# A nanobody against the curli assembly protein CsgC

The target is the curli assembly protein CsgC from Sphingomonadales, or possibly one domain of it. The binding site spans several strands and their neighbouring loops, where hydrophobic side chains lie among acidic and basic ones.

Target sequence: MILPSCLAALLLPFASSTVPAMSDLPDALTLEVRQQGDTLEIQLIGDSPRTQQVSYLLEVTGQSSSRHRGKTTLAAHARTVLSTVRTTPGKSWCVRLLAEEEGREPYEILEGSCDAEG

Starting nanobody: QVQLVESGGGLVQAGGSLRLSCAASGRTSSILSSGWFRQAPGKERDIVAAISSNERYTYYADSVKGRFTISRDNAKNTVYLQMNSLKPEDTAVYYCNAKVFNSRAFSYETSWGQGTQVTVSS

Here is the predicted structure of the unmutated complex.
């Protein structure tokens, strides 16, 4: 009977065959970058489907450079602005986010002209 | 520690193609992004292309846009540079690099390969 296979499939989800890998989840940390006139505004956004601790390093390079570090707990389903940086972009700019979430490999989000000097 | 080895360089006629490979070994799961750079005789090392490990960020220098393609095979820990429509001015030593996560410092370090020669004859 095909229905007994459906019941077995329900037991198989308990073995996590239907649970997506952590690498398949959307990034809990993202960047919103806006340029208005001679101001570059960067917002680091936390938005996680689960409560978790995250760590981050936000580097902003333009006319000058700045680094912004944090380690914080994101509540599930609560969009949070973790950092807002306003700077002068200059001729070229780079925004680099280094991020670590629980149970996932660290990742990087890049905006602008990054790695020009290596 | 991450080690990078470039391969695929050589001599090719103008208009031809080459594919460079950058094979990574060691702590490869810690690689955040990779790039290709080149240095011609008497010139500074310049960026050619870059790619993040999740492949959502790519960058190309204006001089290679539309001719070169960076890509990555995460299963092989290898980054590629497909170079088409090669010109004599593409002659250089090509280096790959990687930005490698340092969890202890919560930072990154840059690792470089030894380079591979590409020579484009007219």
């Amino acid at each position: 009977m095909i229905l007994p296979s459906c019941l077995a499939a329900l037991l198989l989800p308990f073995a996590s065959s239907t649970v997506p890998a952590m690498s398949d989840l959307p990034d809990a940390l993202t960047l919103e970058v806006r340029q208005q006139g001679d101001t570059l505004e960067i917002q680091l956004i936390g938005d996680s489907p689960r409560t978790q601790q995250v760590s981050y390093l936000l580097e902003v390079t333009g006319q000058s450079s700045s680094r912004h570090r944090g380690k914080t707990t994101l509540a599930a389903h609560a969009r949070t602005v973790l950092s807002t940086v306003r700077t002068t972009p200059g001729k070229s700019w780079c925004v680099r986010l280094l991020a670590e979430e629980e149970g996932r490999e660290p990742y990087e989000i890049l905006e602008g002209s990054c790695d020009a000097e290596g | 520690q991450v080690q990078l080895v470039e391969s695929g360089g050589g001599l090719v006629q103008a208009g031809g193609s080459l594919r460079l490979s950058c094979a990574a070994s060691g702590r490869t799961s810690s690689i955040l992004s990779s790039g290709w750079f080149r240095q011609a005789p008497g010139k500074e090392r310049d960026i050619v292309a870059a790619i993040s490990s999740n492949e959502r960020y790519t960058y190309y220098a204006d001089s290679v846009k539309g001719r070169f393609t960076i890509s990555r095979d995460n299963a092989k820990n290898t980054v590629y540079l497909q170079m088409n429509s090669l010109k004599p001015e593409d002659t250089a030593v090509y280096y790959c690099n990687a930005k490698v996560f340092n969890s202890r410092a919560f930072s990154y370090e840059t690792s470089w390969g030894q380079g591979t020669q590409v020579t484009v004859s007219s």

All structures and binding outcomes here come from computation, not measurement. Numbering runs sequentially along each chain and follows no antibody scheme. Every change is made in the nanobody, and each variant is built on and compared with the best design so far, initially the starting sequence.

## CDR1 and CDR2 around the target's Glu108 and Leu110

Changing serine 33 to asparagine in CDR1 is predicted to diminish binding sharply. The serine hydrogen-bonds to the target's Glu108, whereas the variant has no reliable placement on the target. Asparagine can also donate hydrogen bonds, so polarity alone appears insufficient here.

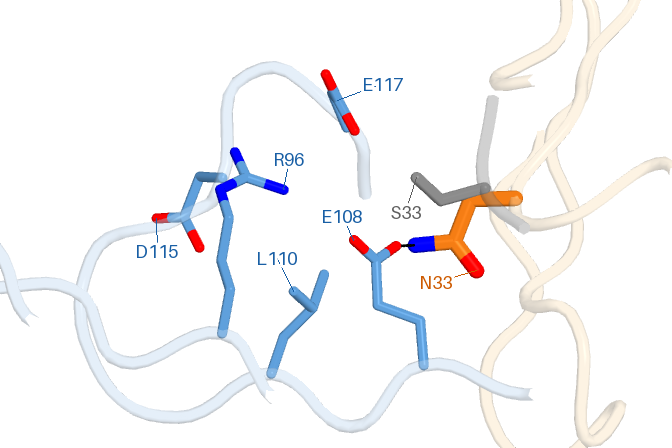
Serine 33 to asparagine near the target's Arg96, Glu108 and Asp115, with the old side chain gray, the new one orange and target residues blue. These views use one predicted model apiece and draw its polar contacts as dashes; some don't hold up in repeat predictions, and the text doesn't count them.

With tyrosine 57 changed to isoleucine in CDR2, the nanobody is expected to be a much weaker binder. The tyrosine rests on the target's Leu110 and hydrogen-bonds to the backbone of its Gly112 and Cys114. Isoleucine offers neither a ring nor a hydroxyl, which may explain why no dependable complex emerges.

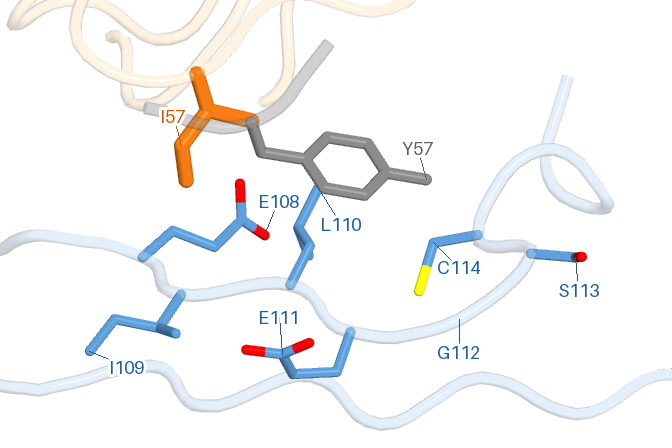
Tyrosine 57 to isoleucine beside the target's Leu110, Gly112 and Cys114.

Leucine 32 to histidine, in CDR1, underperforms badly in silico. The leucine lies against the target's Leu98, Pro106, Tyr107 and Glu108. The variant's binding mode is uncertain, but a flat, polar ring probably fits poorly on this largely nonpolar patch.

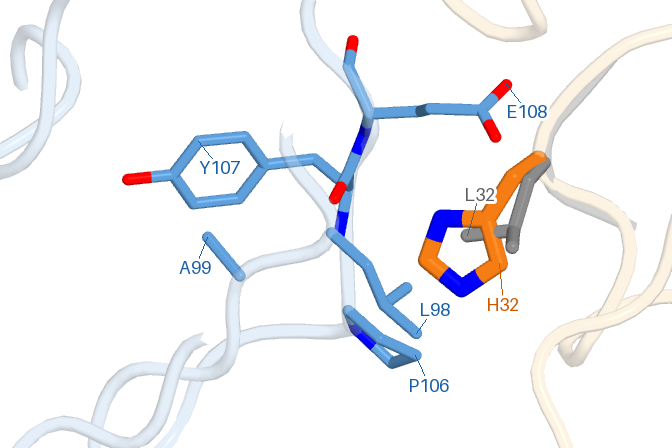
Leucine 32 to histidine, overlaid on the earlier design's pose, with the target's Leu98, Pro106, Tyr107 and Glu108.

## The CDR3 phenylalanines

Combining phenylalanine 101 to tyrosine with phenylalanine 106 to leucine gives a poorer predicted binder. The nanobody's Phe106 covers the target's Ser55, Tyr56, Leu57, Leu98, Ala99 and Glu100, while leucine reaches only the Ser55 to Leu57 side, retaining the backbone hydrogen bond to the target's Arg69. The new Tyr101 stays on the target's Pro106 and hydrogen-bonds to its Glu100, but leaves its Leu98. Uncovering that leucine may be the cost, though the changes cannot be separated.

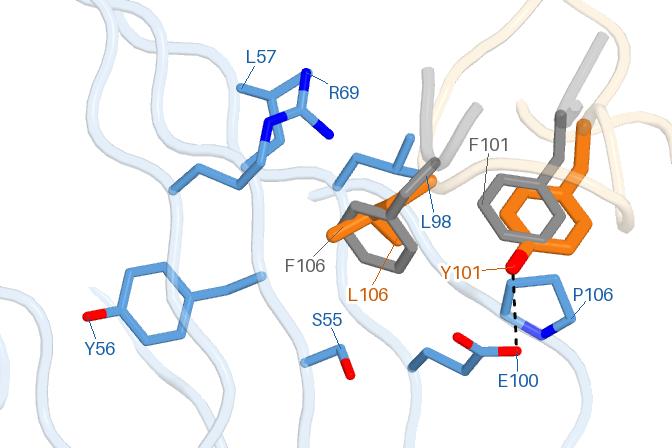
Phenylalanine 101 to tyrosine and phenylalanine 106 to leucine, with the target's Leu57, Arg69, Leu98, Glu100 and Pro106.

For phenylalanine 106 to tyrosine alone, predicted binding is greatly reduced. The broad contact across the target's strands gives way to an unreliable model. The only addition is a hydroxyl, suggesting that the ring's tip has no room or no partner for a polar group.

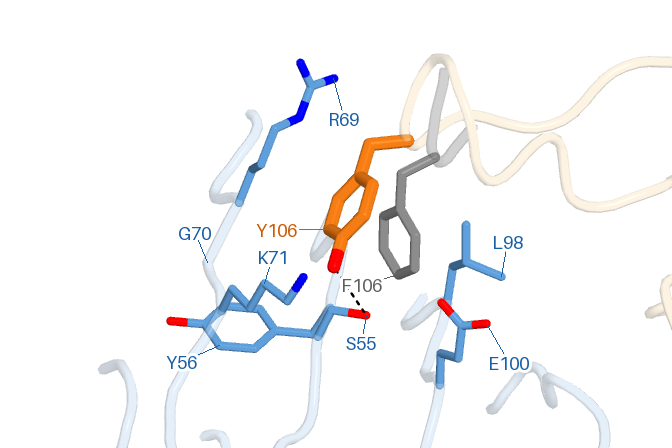
Phenylalanine 106 to tyrosine near the target's Ser55, Tyr56, Arg69, Leu98 and Glu100.

## CDR2 and the flanks of the site

Arginine 56 to alanine with tyrosine 57 to leucine, both in CDR2, yields a far poorer predicted binder. The pair removes the arginine's salt bridge to the target's Asp27 along with the tyrosine's hydrogen-bonding hydroxyl, and no convincing pose remains. Since replacing the tyrosine alone is already costly, the arginine's share is unknown.

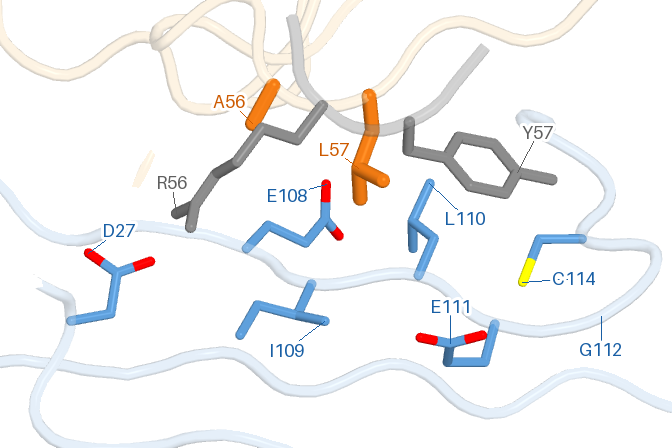
Arginine 56 to alanine and tyrosine 57 to leucine, with the target's Asp27, Leu110, Gly112 and Cys114.

Arginine 56 to aspartate with tyrosine 57 to arginine also underperforms by a wide margin in silico. This variant cannot be placed with confidence either. Aspartate could repel the target's Asp27, and a flexible, charged arginine is probably a poor substitute for the ring on the target's Leu110.

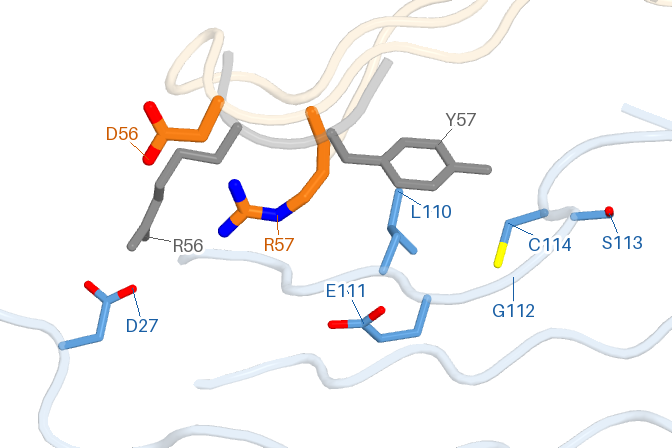
Arginine 56 to aspartate and tyrosine 57 to arginine, overlaid on the earlier design's pose, with the target's Asp27, Leu110 and Cys114.

Tyrosine 59 to aspartate in CDR2, with tyrosine 108 to histidine in CDR3, leaves predicted binding essentially unchanged. Histidine preserves the tyrosine's hydrogen bond to the target's Glu59 and its packing on that residue and Arg96. The aspartate gives up contact with the target's Ser113 and sits near the like charge of its Asp115. Both positions seem tolerant, but the starting design remains the best so far.

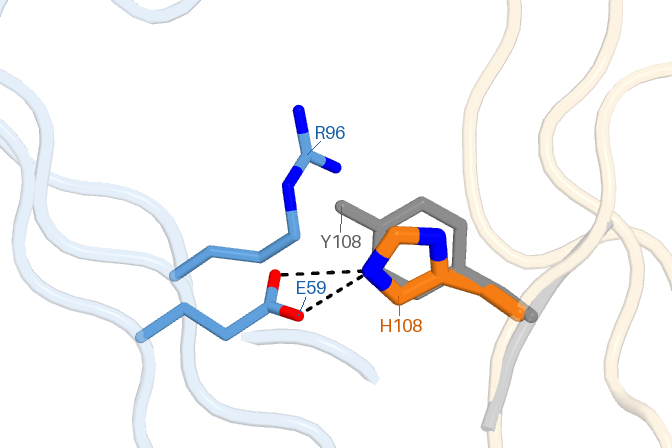
Tyrosine 108 to histidine beside the target's Glu59 and Arg96.

## CDR1 between the target's Glu108 and Asp115

Serine 33 to arginine is predicted to boost binding. Where serine offers a hydrogen bond to the target's Glu108, arginine forms salt bridges with its Glu108 and Asp115 and lies along its Leu110. The nanobody's Tyr57 and Tyr59 also engage the target's Asp115. These gains apparently outweigh the nearby positive charge of the target's Arg96, and this becomes the best design so far.

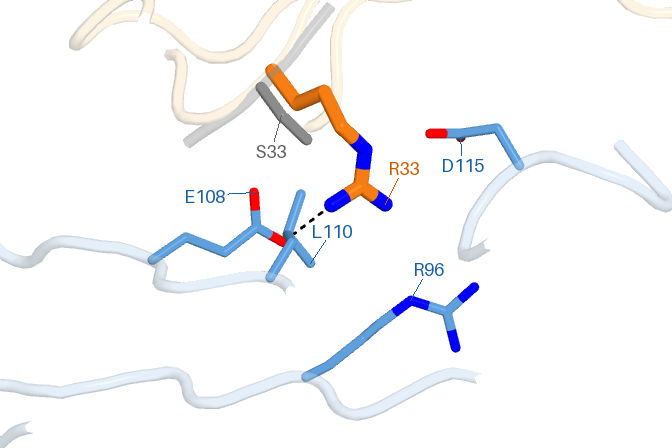
Serine 33 to arginine among the target's Arg96, Glu108, Leu110 and Asp115.

Changing that arginine 33 to alanine is expected to make a far weaker binder. A methyl group cannot pair with the target's Glu108 or Asp115, and the complex is no longer modelled reliably. Alanine lacks even the original serine's hydroxyl, so the position seems to need a well-placed polar group.

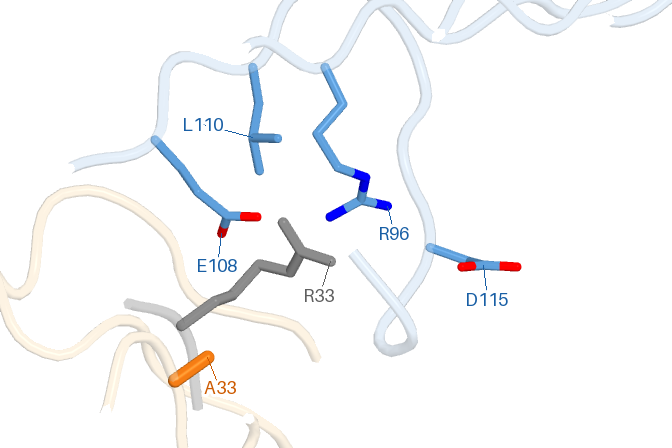
Arginine 33 to alanine, with the target's Arg96, Glu108, Leu110 and Asp115.

## CDR1 and CDR3 along the target's strands

Serine 30 to isoleucine in CDR1, together with serine 103 to arginine in CDR3, outperforms the best design so far in silico. Neither serine has a lasting target contact. Arg103 now packs against the target's Glu100 and forms a salt bridge with it, while Ile30 only grazes the target's Glu105. The salt bridge is the more visible gain, but neither change is isolated, and both are carried forward.

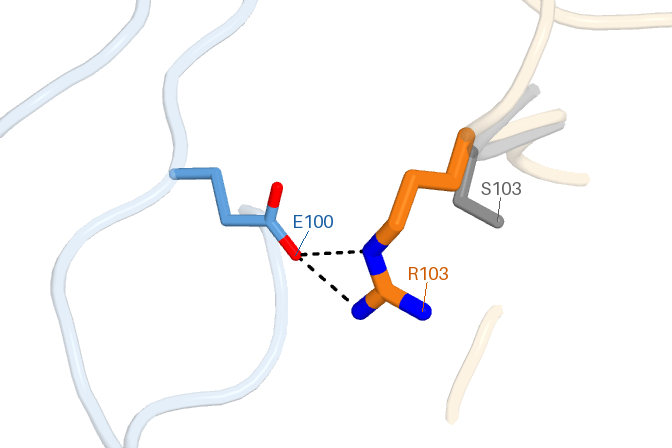
Serine 103 to arginine beside the target's Glu100.

Predicted binding is reduced by arginine 33 to serine combined with phenylalanine 101 to methionine. The nanobody shifts, and Ser33 makes hydrogen bonds to the target's Arg96 and Glu108 in place of the arginine's salt bridges. Methionine keeps the ring's contacts with the target's Leu98 and Pro106, but not with its Glu100. The reversal at position 33 could account for the decline, leaving methionine's effect unclear.

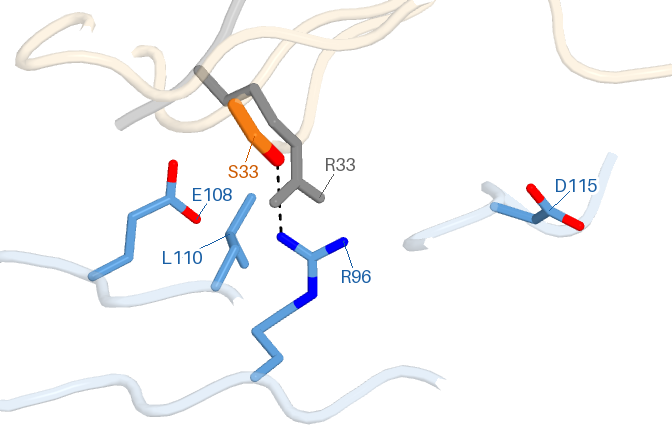
Arginine 33 to serine, with the target's Arg96, Glu108, Leu110 and Asp115.

Alanine 105 to threonine with serine 107 to aspartate, both in CDR3, produces a better predicted binder. The old residues only brush the target's Arg69 and Leu98, respectively. Thr105 hydrogen-bonds through its backbone to the target's Arg69, and Asp107 forms salt bridges with its Arg67 and Arg69. An acid plausibly suits this basic patch, although the gain belongs to the pair. Both changes are kept.

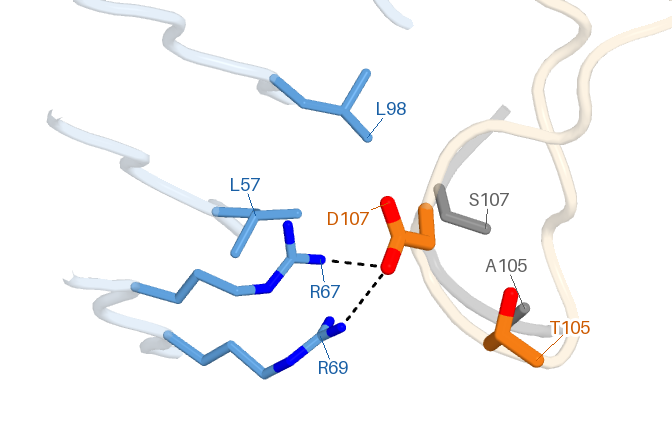
Alanine 105 to threonine and serine 107 to aspartate, with the target's Leu57, Arg67, Arg69 and Leu98.

Leucine 32 to valine with arginine 103 to asparagine is predicted to diminish binding. Leucine here rests on the target's Tyr107, and valine touches its Leu98 and Glu108 as well. Asn103, however, loses the salt bridge to the target's Glu100, and the nanobody's Thr105 loses its backbone hydrogen bond.

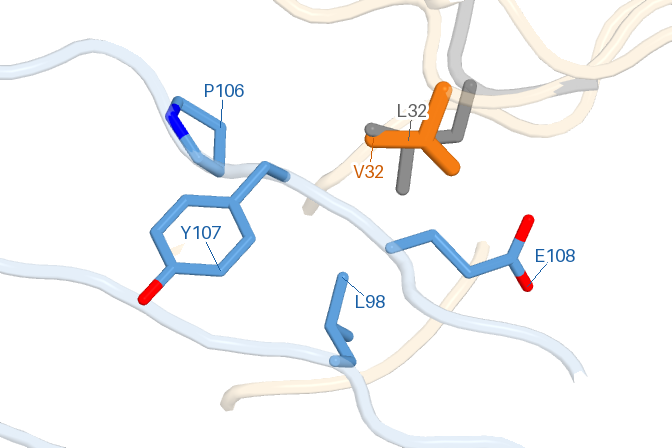
Leucine 32 to valine, from the paired variant, with the target's Leu98, Pro106, Tyr107 and Glu108.

Leucine 32 to valine on its own is also expected to give a weaker binder. Valine meets the target's Leu98 and Glu108 instead of its Tyr107, and the nanobody's Thr105 again loses its bond to the target's Arg69. The shorter side chain may subtly reseat the loops. The previous decline therefore cannot be assigned simply to losing the nanobody's Arg103.

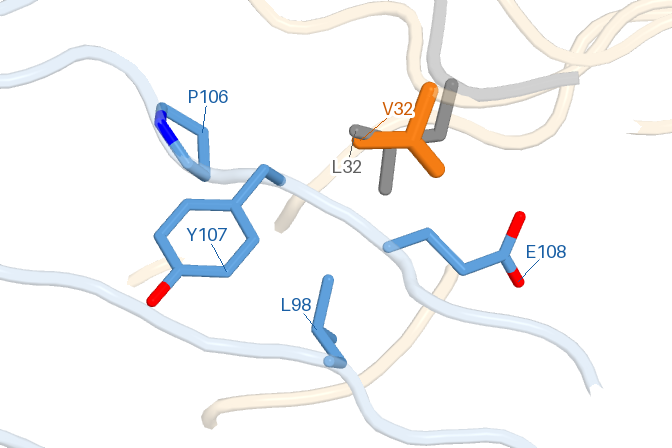
Leucine 32 to valine alone, with the target's Leu98, Pro106, Tyr107 and Glu108.

With arginine 104 changed to glutamate in CDR3, predicted binding is improved, and the change is retained. Neither side chain touches the target consistently, and the only new contact is the nanobody's Asp107 against the target's Leu57, so contacts explain little. Reversing the charge might ease longer-range repulsion from the target's Arg67 and Arg69.

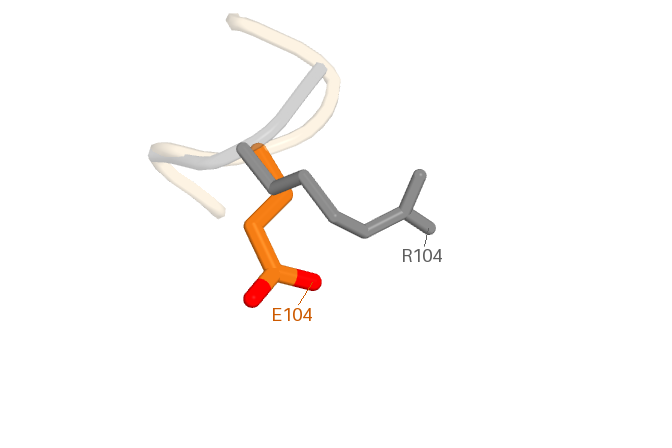
Arginine 104 to glutamate, with no target residue close enough to be drawn.

## The surroundings of the target's Asp115

Tyrosine 57 to lysine is predicted to diminish binding severely. In this design the tyrosine packs against the target's Leu110, Cys114 and Asp115 and hydrogen-bonds to the latter two. Lysine makes only a hydrogen bond to the backbone of the target's Leu110, and the nanobody's Arg33 loses its salt bridge to Asp115. Positive charge evidently does not replace a ring and hydroxyl, even beside an acid.

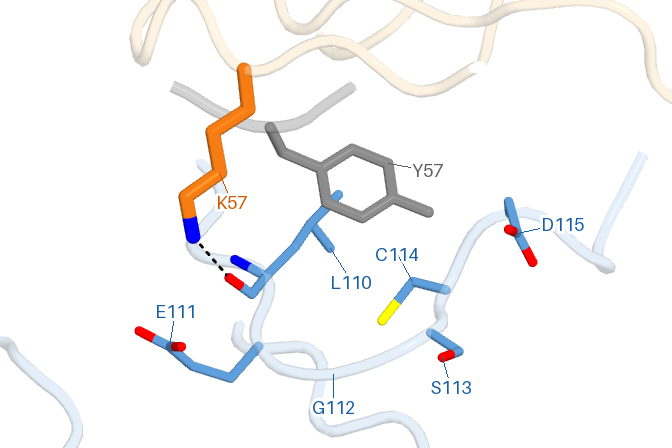
Tyrosine 57 to lysine near the target's Leu110, Cys114 and Asp115.

Arginine 33 to tyrosine makes a much poorer predicted binder. The ring still meets the target's Leu110, but the salt bridges to its Glu108 and Asp115 disappear and the nanobody shifts. Bulk and packing seem unable to stand in for the charge.

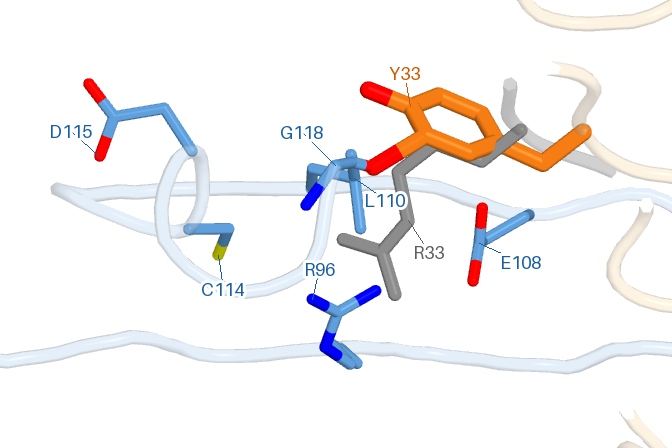
Arginine 33 to tyrosine, with the target's Arg96, Glu108, Leu110 and Asp115.

Arginine 33 to glutamine with aspartate 107 to threonine underperforms heavily in silico. Glutamine barely reaches the target's Glu108 and Leu110, and threonine gives up the aspartate's salt bridges, which in this design go to the target's Arg67 and Arg96. The nanobody's Tyr57 also loses its hydrogen bonds to the target's Asp115. Neutralizing both residues probably removes complementary charge pairing, though their shares are unresolved.

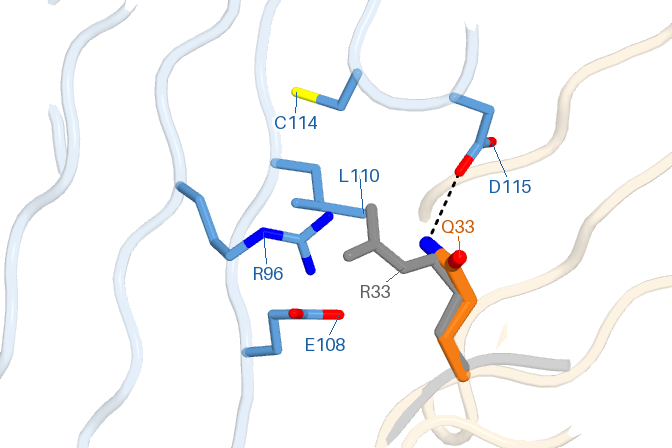
Arginine 33 to glutamine, with the target's Arg96, Glu108, Leu110 and Asp115.

## The whole interface

The best design overall carries Ile30, Arg33, Arg103, Glu104, Thr105 and Asp107. It has a confidently modelled interface and is expected to be a much stronger binder than the starting nanobody.

Final sequence: QVQLVESGGGLVQAGGSLRLSCAASGRTSIILRSGWFRQAPGKERDIVAAISSNERYTYYADSVKGRFTISRDNAKNTVYLQMNSLKPEDTAVYYCNAKVFNRETFDYETSWGQGTQVTVSS

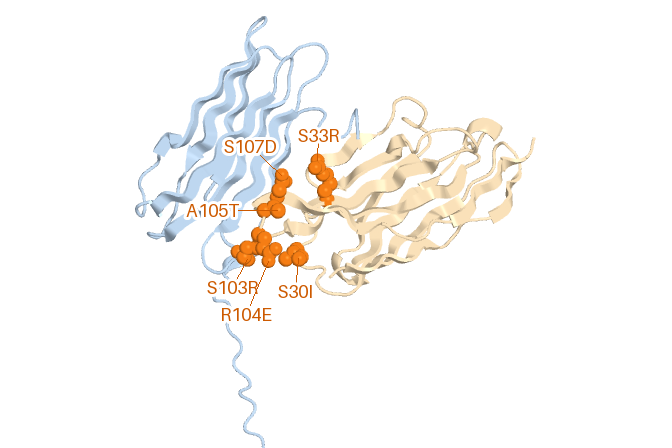
The final complex, with the target pale blue, the nanobody pale orange and side chains that differ from the start as orange spheres.

The predictions favor a closely fitted nonpolar centre. The nanobody's Phe106 spans the target's Leu57 and Leu98, its Leu32 sits by the target's Leu98 and Tyr107, and its Phe101 covers the target's Leu98 and Pro106, though Phe101 is never varied alone. In CDR2, position 57 is best served by tyrosine, which combines packing on the target's Leu110 with hydrogen bonds to the adjoining loop.

Around that centre, the predictions favor matched charges, most clearly arginine at position 33 between the target's Glu108 and Asp115. Arginine at 103 facing the target's Glu100 and aspartate at 107 facing its arginines fit the same pattern, but each arrives with another change. Glutamate is preferred to arginine at 104 despite making no steady contact, and positions 59 and 108 appear more forgiving.

The predictions disfavor histidine or valine at nanobody position 32, an added hydroxyl at 106, aliphatic or basic replacements at 57, and the neutral side chains tried in place of arginine at 33.